# Side-chain substitutions in a nanobody directed at Veg

The target is Veg, a small protein from bacteria of the Terrabacteria group. The site combines a helical surface, bearing both acidic and aliphatic side chains, with an adjoining stretch of β-strand near the C-terminus.

Target sequence: MNISDIRDEIKSLVNKEIMLKVSGSRAKTTMMKGIVNEVYSNIFTVLVDGVNKSFTYADVAIGDVCIYHM

Starting nanobody: QVQLQESGGGLVQAGGSLRLSCAASGRNVDEYTYGWFRQAPGKEREFVAAIRPVEGRTKYVDSVKGRFTISRDNSKNTVYLEMNSLKPEDTAVYYCGATLILLLLQVTPSSIAYWGQGTQVTVSS

Modelled complex:
Amino acid sequence: MNISDIRDEIKSLVNKEIMLKVSGSRAKTTMMKGIVNEVYSNIFTVLVDGVNKSFTYADVAIGDVCIYHM
Amino acid sequence: QVQLQESGGGLVQAGGSLRLSCAASGRNVDEYTYGWFRQAPGKEREFVAAIRPVEGRTKYVDSVKGRFTISRDNSKNTVYLEMNSLKPEDTAVYYCGATLILLLLQVTPSSIAYWGQGTQVTVSS
Repeated sequence: MNISDIRDEIKSLVNKEIMLKVSGSRAKTTMMKGIVNEVYSNIFTVLVDGVNKSFTYADVAIGDVCIYHM
Repeated sequence: QVQLQESGGGLVQAGGSLRLSCAASGRNVDEYTYGWFRQAPGKEREFVAAIRPVEGRTKYVDSVKGRFTISRDNSKNTVYLEMNSLKPEDTAVYYCGATLILLLLQVTPSSIAYWGQGTQVTVSS
């Protein structure tokens, strides 16, 4: 698994509306819709209902954050 | 729902070329991520290539880079896999798959929502 490849793919999605599936503790899964905003070294942000939420590339790599087309 | 039909497989000599087609119906080909996968006898189905909707970013398994090209034609609602410099180890049933997954690194056999029936590619030495 390559963090820089994940970061590059997410950079190509900046300003695009996406659907996120986020797996939490105790098998909890949350679906959220947002616009990819900023891409940093180890995290990226998604604007969800006016709130900037942070996600790690590591969570994408292990499948805890999945990104879908709207 | 999307329905997928592969075609273009066959018998070809090593070093030869084939173009596989995946005709989609029910939805525009530009609304899904499409992948090509292959399965040789006794092996697991493996990722070959994928193409993302809209801008068409692609990803390939290392063993096919420089030899295979995935593309799409929105007017024909079809995804293609151009296979050049074919080797005997490319012999497999090739499957087209569709998913709403947007990140290509997350496109695996388990993440595919819709599969075609497959087309056989046989590369002889």

Residues are numbered sequentially along each chain, not by an antibody convention, and belong to the binder unless identified as the target's. All structures and outcomes here are computed, not measured.

In the starting design, CDR3 residues Leu100 to Gln106 span the site. They hydrogen-bond to the backbone of the target's Val60, Val65, Ile67 and His69 and rest against its helix at Ile6, Glu9, Ile10 and Leu13. CDR2 contributes Arg52, Pro53 and Arg57. Each mutant is made from, and compared with, the running best, which is initially this design.

## L102F+Q106W

Introducing L102F+Q106W is predicted to lower binding sharply. In the running best, Leu102 lies among the target's Leu13, Lys16, Ile67, Tyr68 and His69, while Gln106 hydrogen-bonds to the target backbone at Val60, Val65 and Ile67. The mutant has no reliable pose. Tryptophan cannot reproduce an amide's bonding pattern, and both rings add bulk, so either substitution could be responsible.

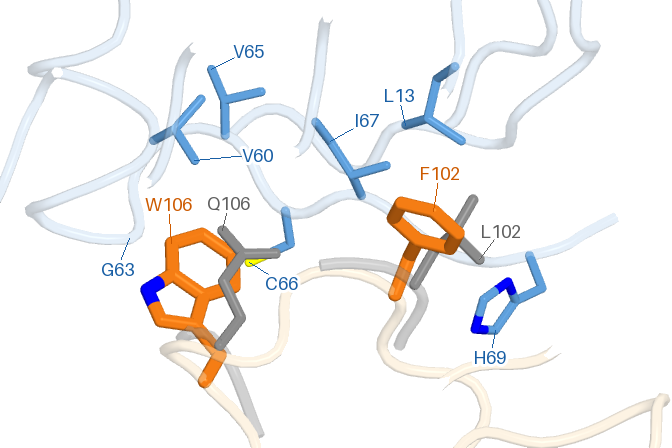
L102F+Q106W near the target's Leu13, Val60, Val65 and Ile67, with old side chains gray, new ones orange and target residues blue. In every panel, a dashed line is a polar contact in that particular model; the description keeps to bonds found in a majority of the models.

## L102F+L104I

With L102F+L104I installed, the nanobody is expected to prove a far inferior binder. Leu104 ordinarily rests on the target's Glu9 and bonds to it through its own backbone. Isoleucine moves the side-chain branch next to that backbone and might disturb it, but no dependable complex emerges, and the effect cannot be separated from that of Phe102.

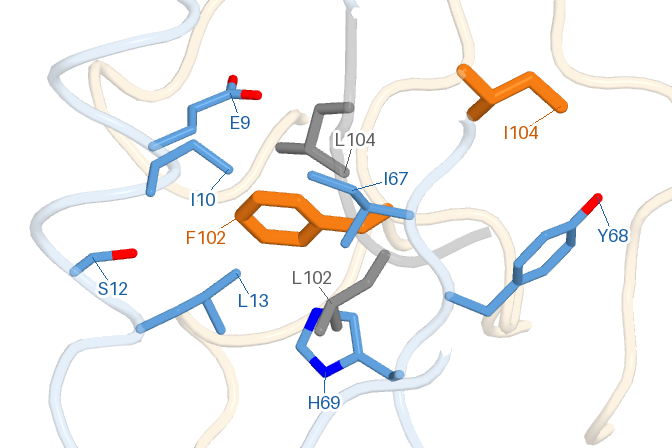
L102F+L104I beside the target's Glu9, Leu13 and Ile67.

## R57N+I101W

In predicted binding, the R57N+I101W mutant is severely impaired. Asparagine gives up the salt bridge from Arg57 in CDR2 to the target's Glu9, and tryptophan puts a large ring where Ile101 meets the target's Tyr68. The placement of the binder becomes uncertain, leaving lost charge and added bulk both plausible causes.

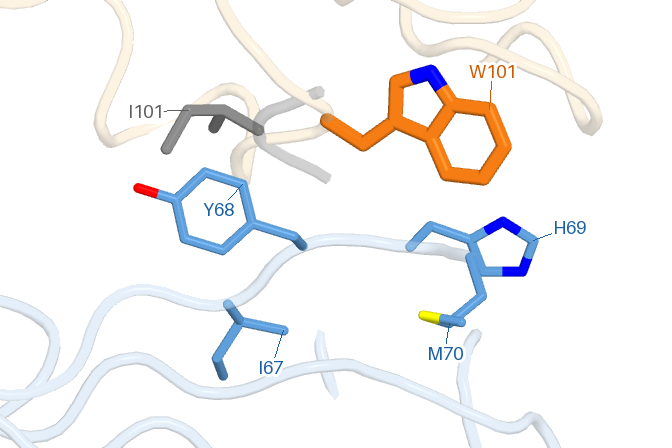
I101W beside the target's Ile67, Tyr68 and His69.

## I101F

With I101F in place, the modelled engagement of the target is worse than that of the running best. Phe101 keeps the contact with the target's Tyr68 and also reaches its Cys66, and Val54 gains contact with the target's Lys16. However, Gln106 loses its hydrogen bond to the backbone of the target's Val60. The ring may shift CDR3 enough to cost more than the extra packing returns.

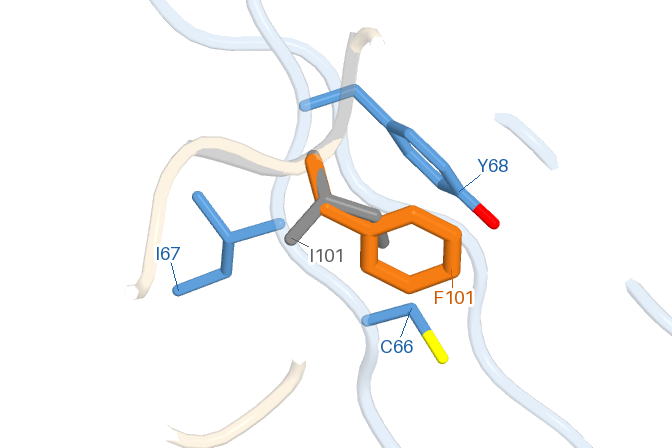
I101F with the target's Cys66, Ile67 and Tyr68.

## I101D+L105P

Of the running best and the I101D+L105P mutant, the better predicted binder is the running best, by a wide margin. Aspartate replaces a hydrophobic neighbor of the target's Tyr68 with a charge. Leu105 touches the target's Ile6 and makes a backbone hydrogen bond to its Glu9, whereas proline has no amide hydrogen to donate. Either could explain why no credible pose is found.

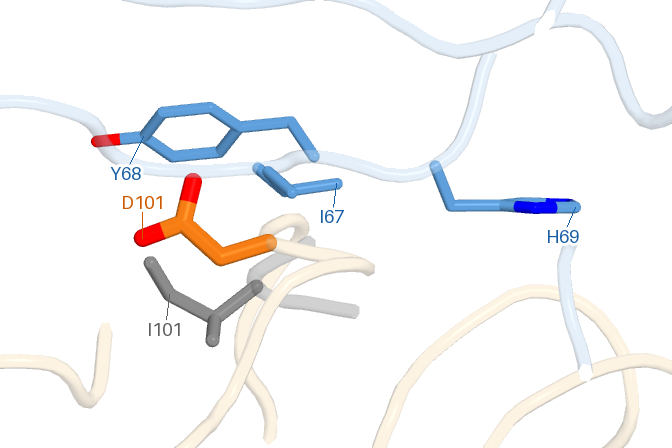
I101D, overlaid on the earlier design's pose, near the target's Ile67, Tyr68 and His69.

## R52Q+L103N

Introducing R52Q+L103N is expected to weaken binding greatly, and the mutant has no well-defined pose. In the running best, Arg52 hydrogen-bonds to the target's Ser12 and leans on its Leu13, while Leu103 sits against the target's Glu9, Ile10 and Ile67. A polar amide is a poor match for two isoleucines, although this pair does not isolate L103N.

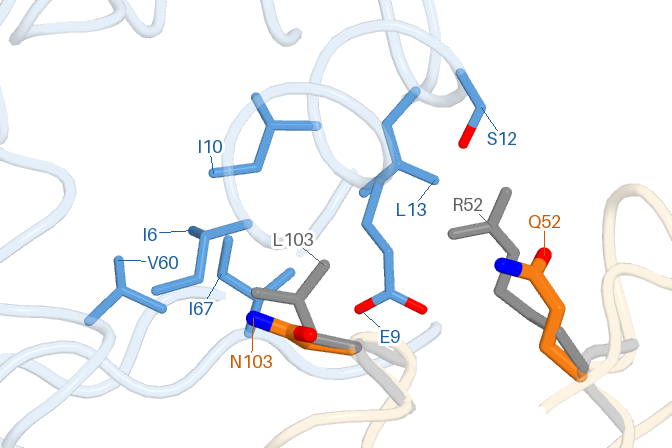
R52Q+L103N, overlaid on the earlier design's pose, with the target's Glu9, Ile10, Ser12, Leu13 and Ile67.

## E31K

With E31K installed, the nanobody is predicted to be a roughly equivalent binder. Glu31 in CDR1 only grazes the target's His69, and the longer lysine settles against it. Neither this contact nor the charge reversal makes an evident difference, so the starting design remains the running best.

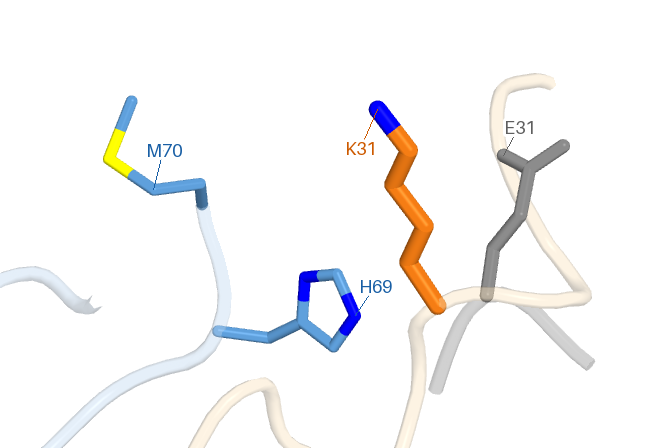
E31K near the target's His69 and Met70.

## R52S

The computed binding of the R52S mutant is essentially unchanged. Serine gives up the arginine's contacts with the target's Ser12 and Leu13 and makes no lasting ones of its own. Meanwhile Val54 comes to rest on that leucine, and Glu31 on the target's His69, which may compensate. The substitution is not kept.

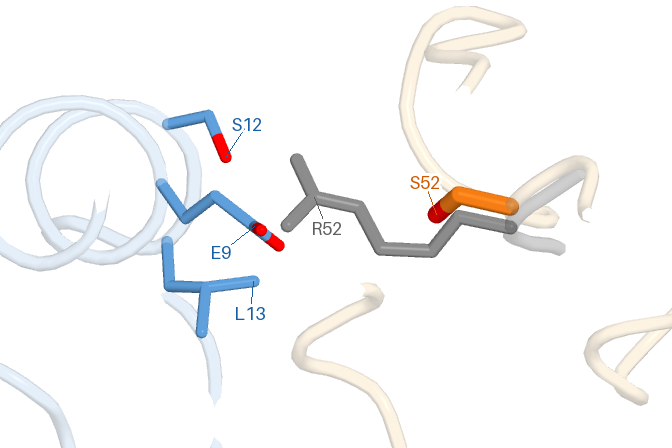
R52S facing the target's Glu9, Ser12 and Leu13.

## L104H

With L104H in place, the target is predicted to be engaged far worse than by the running best. This single substitution leaves no trustworthy pose. Leu104 both touches the target's Glu9 and bonds to it through the main chain, and a flat, polar imidazole may be unable to support that arrangement.

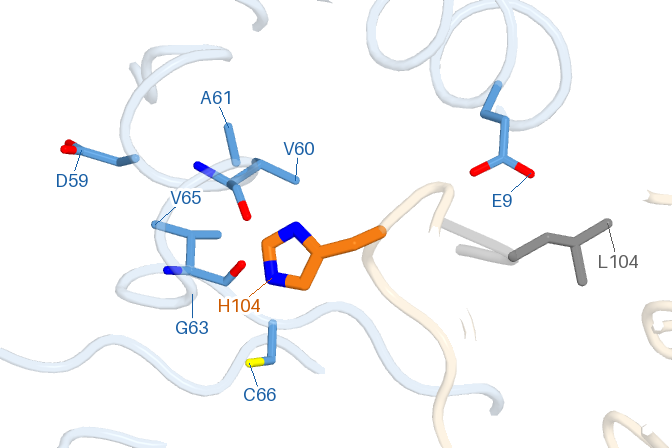
L104H, overlaid on the earlier design's pose, near the target's Glu9, Val60 and Val65.

## R57H+L102T

Between the running best and R57H+L102T, the predicted advantage lies with the running best. His57 loses the salt bridge to the target's Glu9 and merely brushes its Ser12. Thr102 keeps most of the leucine's contacts, apart from the target's Lys16, and adds hydrogen bonds to the backbone of the target's Tyr68 and His69. The backbone of Glu31 also bonds to that histidine. These gains apparently fail to offset the lost ion pair, the smaller hydrophobic side chain, or both.

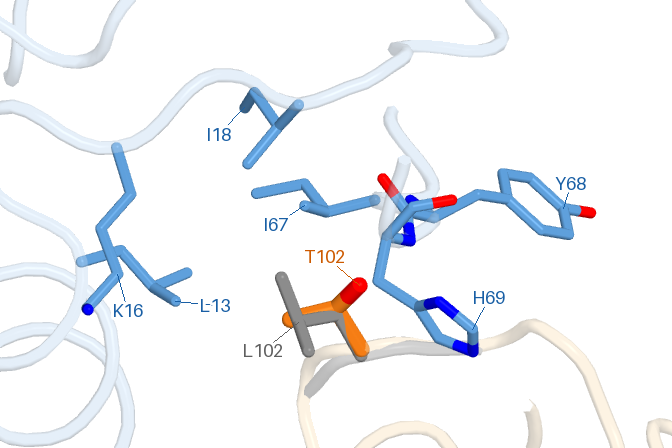
L102T among the target's Leu13, Lys16, Ile67, Tyr68 and His69.

## E31K+V54I

Introducing E31K+V54I is predicted to raise binding. Lys31 again lies against the target's His69. In CDR2, Val54 scarcely reaches the target's Lys16 and His69, whereas isoleucine, one carbon larger, packs against both and against the target's Leu13. Since E31K alone is neutral, the gain probably comes from this fuller hydrophobic contact, with or without help from the lysine. The mutant becomes the running best.

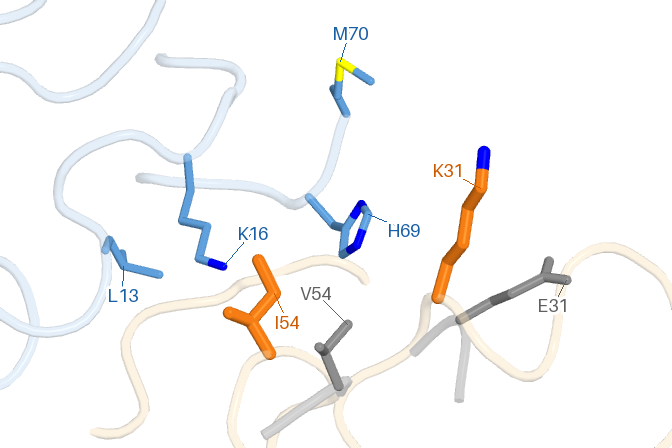
E31K+V54I with the target's Leu13, Lys16 and His69.

## L105N

With L105N installed, the nanobody is expected to prove a superior binder. Leu105 in the running best touches the target's Asp5 and Ile6. Asparagine gives up the first of these contacts, keeps the second and the backbone bond to the target's Glu9, and adds a side-chain hydrogen bond to that glutamate. An amide donor plausibly suits this acidic stretch of helix better than a hydrocarbon does. L105N is carried forward with E31K+V54I.

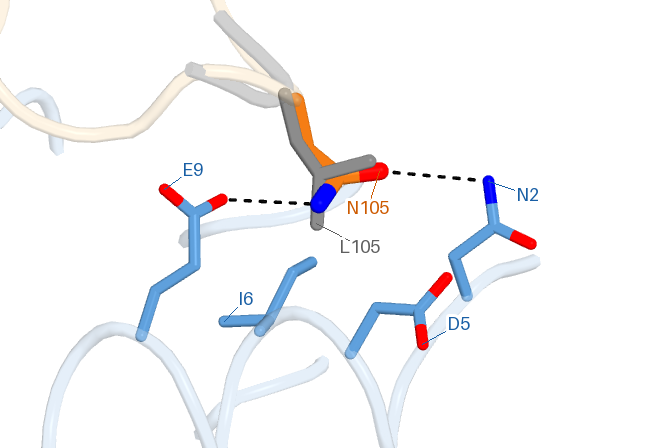
L105N beside the target's Asp5, Ile6 and Glu9.

## L102V+N105V

Predicted binding of the L102V+N105V mutant is heavily impaired. Val105 retains the backbone bond to the target's Glu9 but cannot make the side-chain one. Val102 has the same partners as the leucine, though being shorter it may fit them more loosely. Glu55 gains a hydrogen bond to the target's Ser12, evidently too little to compensate. The loss cannot be apportioned between the valines.

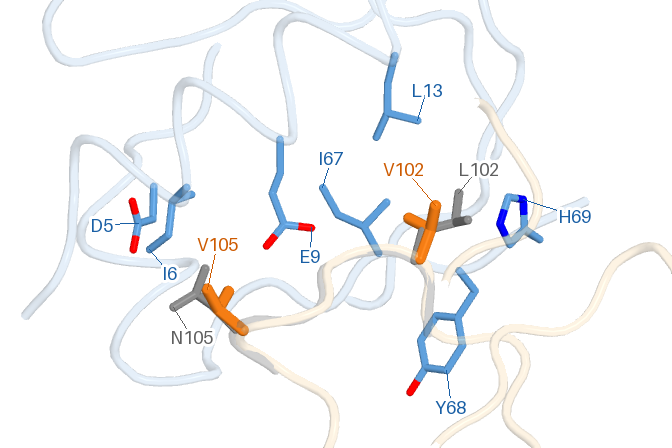
L102V+N105V near the target's Ile6, Glu9, Leu13 and Ile67.

## L104T

With L104T in place, modelled engagement falls far below that of the running best, and no secure pose remains. Threonine is smaller and more polar than leucine and branches next to the backbone. Together with the histidine mutant and, less directly, the isoleucine one, this suggests that leucine's particular shape helps hold the loop against the target's Glu9.

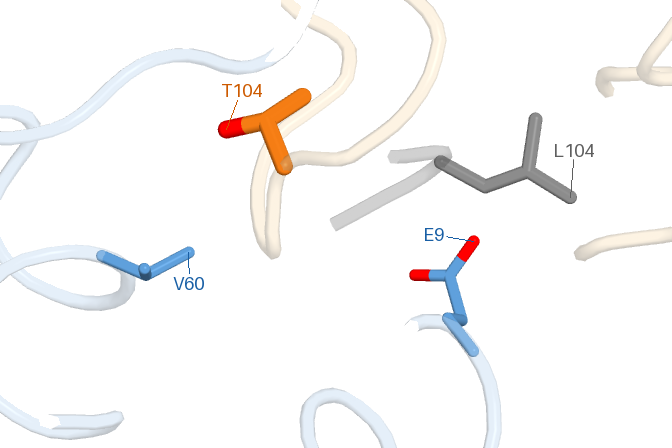
L104T, overlaid on the earlier design's pose, with the target's Glu9 and Val60.

## P53T+N105F

Of the running best and P53T+N105F, the running best is much the better binder in prediction. Phe105 reaches the target's Ala61 but forfeits the side-chain bond to its Glu9. Thr53 loosens the contact that proline makes with the target's His69. Thr33 gains a hydrogen bond to that histidine, but Lys31 leaves it, Ile54 leaves the target's Leu13, and Arg52 loses a bond to the backbone of the target's Glu9. Either substitution could drive this rearrangement.

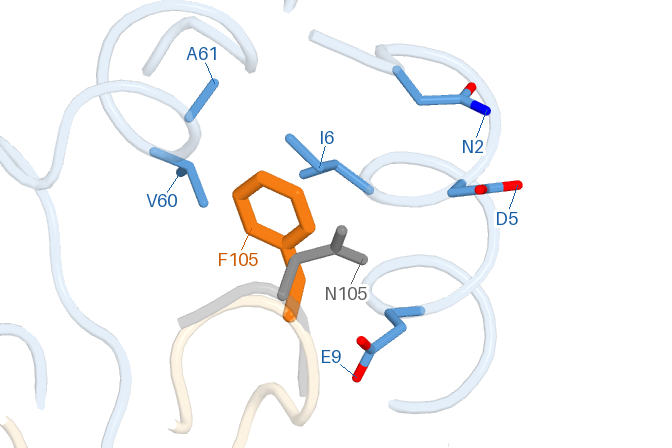
N105F near the target's Ile6, Glu9 and Ala61.

## L100W

Introducing L100W is predicted to lower binding. Leu100 engages the target through a main-chain hydrogen bond with its His69. Tryptophan preserves the bond and also lays its ring against the histidine, so the contacts do not account for the decline.

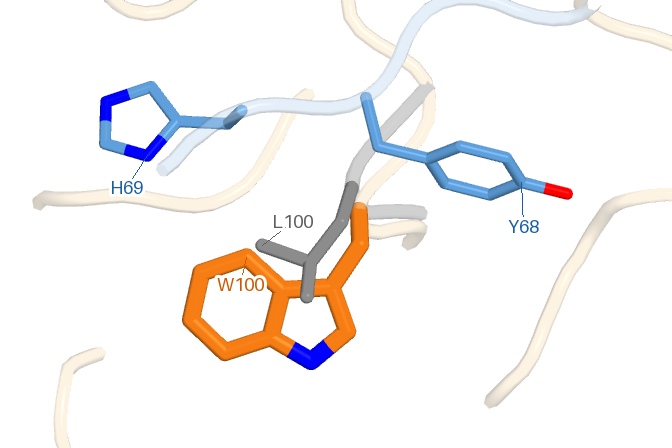
L100W beside the target's Tyr68 and His69.

## E55G

With E55G installed, the nanobody is expected to bind about equally well. Glu55 in CDR2 has only marginal contact with the target's Ser12 and Lys16, and glycine has no persistent contact at all. The side chain appears dispensable, but removing it brings no gain, and the running best stands.

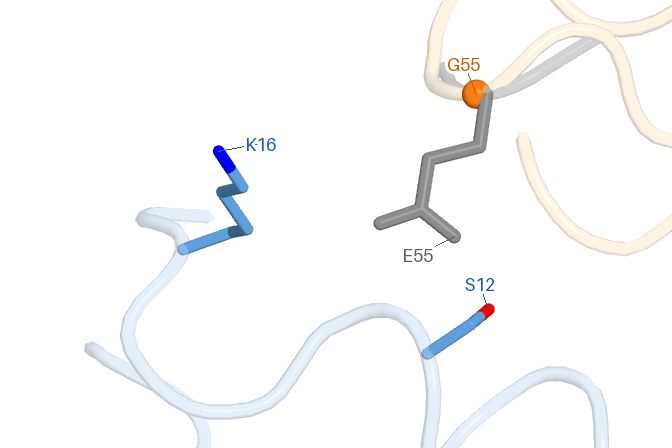
E55G opposite the target's Ser12 and Lys16.

## L102Y

In predicted binding, the L102Y mutant is greatly impaired. Tyrosine keeps the leucine's partners and its backbone bond with the target's Ile67. The losses lie elsewhere: Lys31 parts from the target's His69, and Arg52 from the target's Leu13 and Glu9 backbone. The larger ring may push the neighboring loops away, which would also fit the results with Phe102.

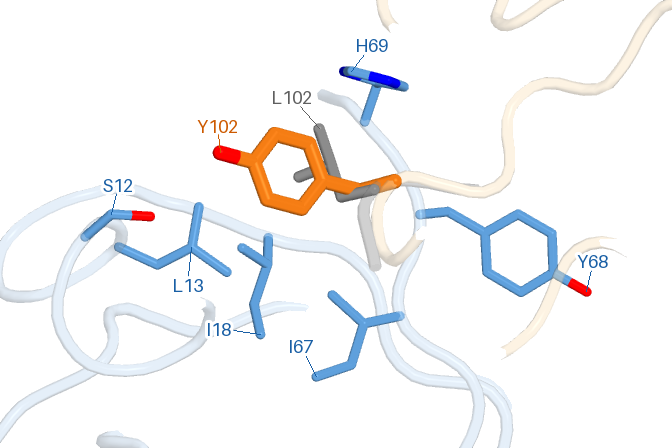
L102Y among the target's Leu13, Ile67, Tyr68 and His69.

## R52S in the E31K+V54I+L105N background

With R52S in place, the target is predicted to be engaged better than by the running best. Here Arg52 forms a salt bridge and a hydrogen bond with the target's Glu9 and also contacts its Ser12 and Leu13. Serine relinquishes all of these, and Pro53 and Ile54 lose contact with the target's His69, so the contacts do not explain the gain. R52S is neutral in the starting design, which suggests that its effect depends on the other substitutions. It is kept.

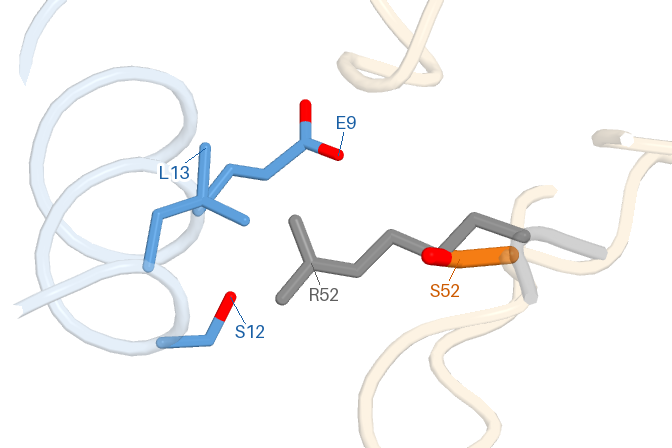
R52S near the target's Glu9, Ser12 and Leu13.

## The E31K+R52S+V54I+L105N design

The best design overall carries E31K+R52S+V54I+L105N. It is predicted to bind far better than the starting nanobody, and its interface is modelled with confidence.

Final sequence: QVQLQESGGGLVQAGGSLRLSCAASGRNVDKYTYGWFRQAPGKEREFVAAISPIEGRTKYVDSVKGRFTISRDNSKNTVYLEMNSLKPEDTAVYYCGATLILLLNQVTPSSIAYWGQGTQVTVSS

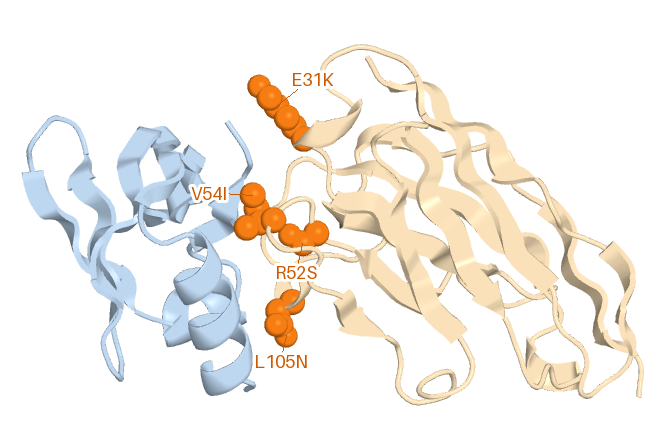
The final complex, with the target pale blue, the binder pale orange and the side chains that differ from the start as orange spheres.

## What the target favors

The predictions favor an interface carried by CDR3. The backbones of Leu100 and Leu102 pair with the target's His69 and Ile67, those of Leu104 and Asn105 bond to its Glu9, and Gln106 bonds to its backbone at Val60, Val65 and Ile67. Positions 100 to 104 do best with their original aliphatic side chains, with leucine especially favored at 102 and 104. Position 105 prefers asparagine, which offers the target's Glu9 a side-chain hydrogen bond. The evidence for Leu103 and Gln106 rests only on contacts and paired substitutions.

In CDR2, the predictions favor isoleucine at 54, against the target's Leu13 and Lys16, and a small serine at 52 once the other substitutions are present. Arg57, beside the target's Asp8 and Glu9, seems worth retaining, though it is never changed alone. Positions 31 and 55 tolerate the changes tried.

The changes to avoid are aromatic rings at 100 to 102, histidine or threonine at 104, and probably any side chain at 105 that cannot hydrogen-bond to the target's Glu9. Added contacts alone are a poor guide, since several mutants gain them and are still predicted to bind less well.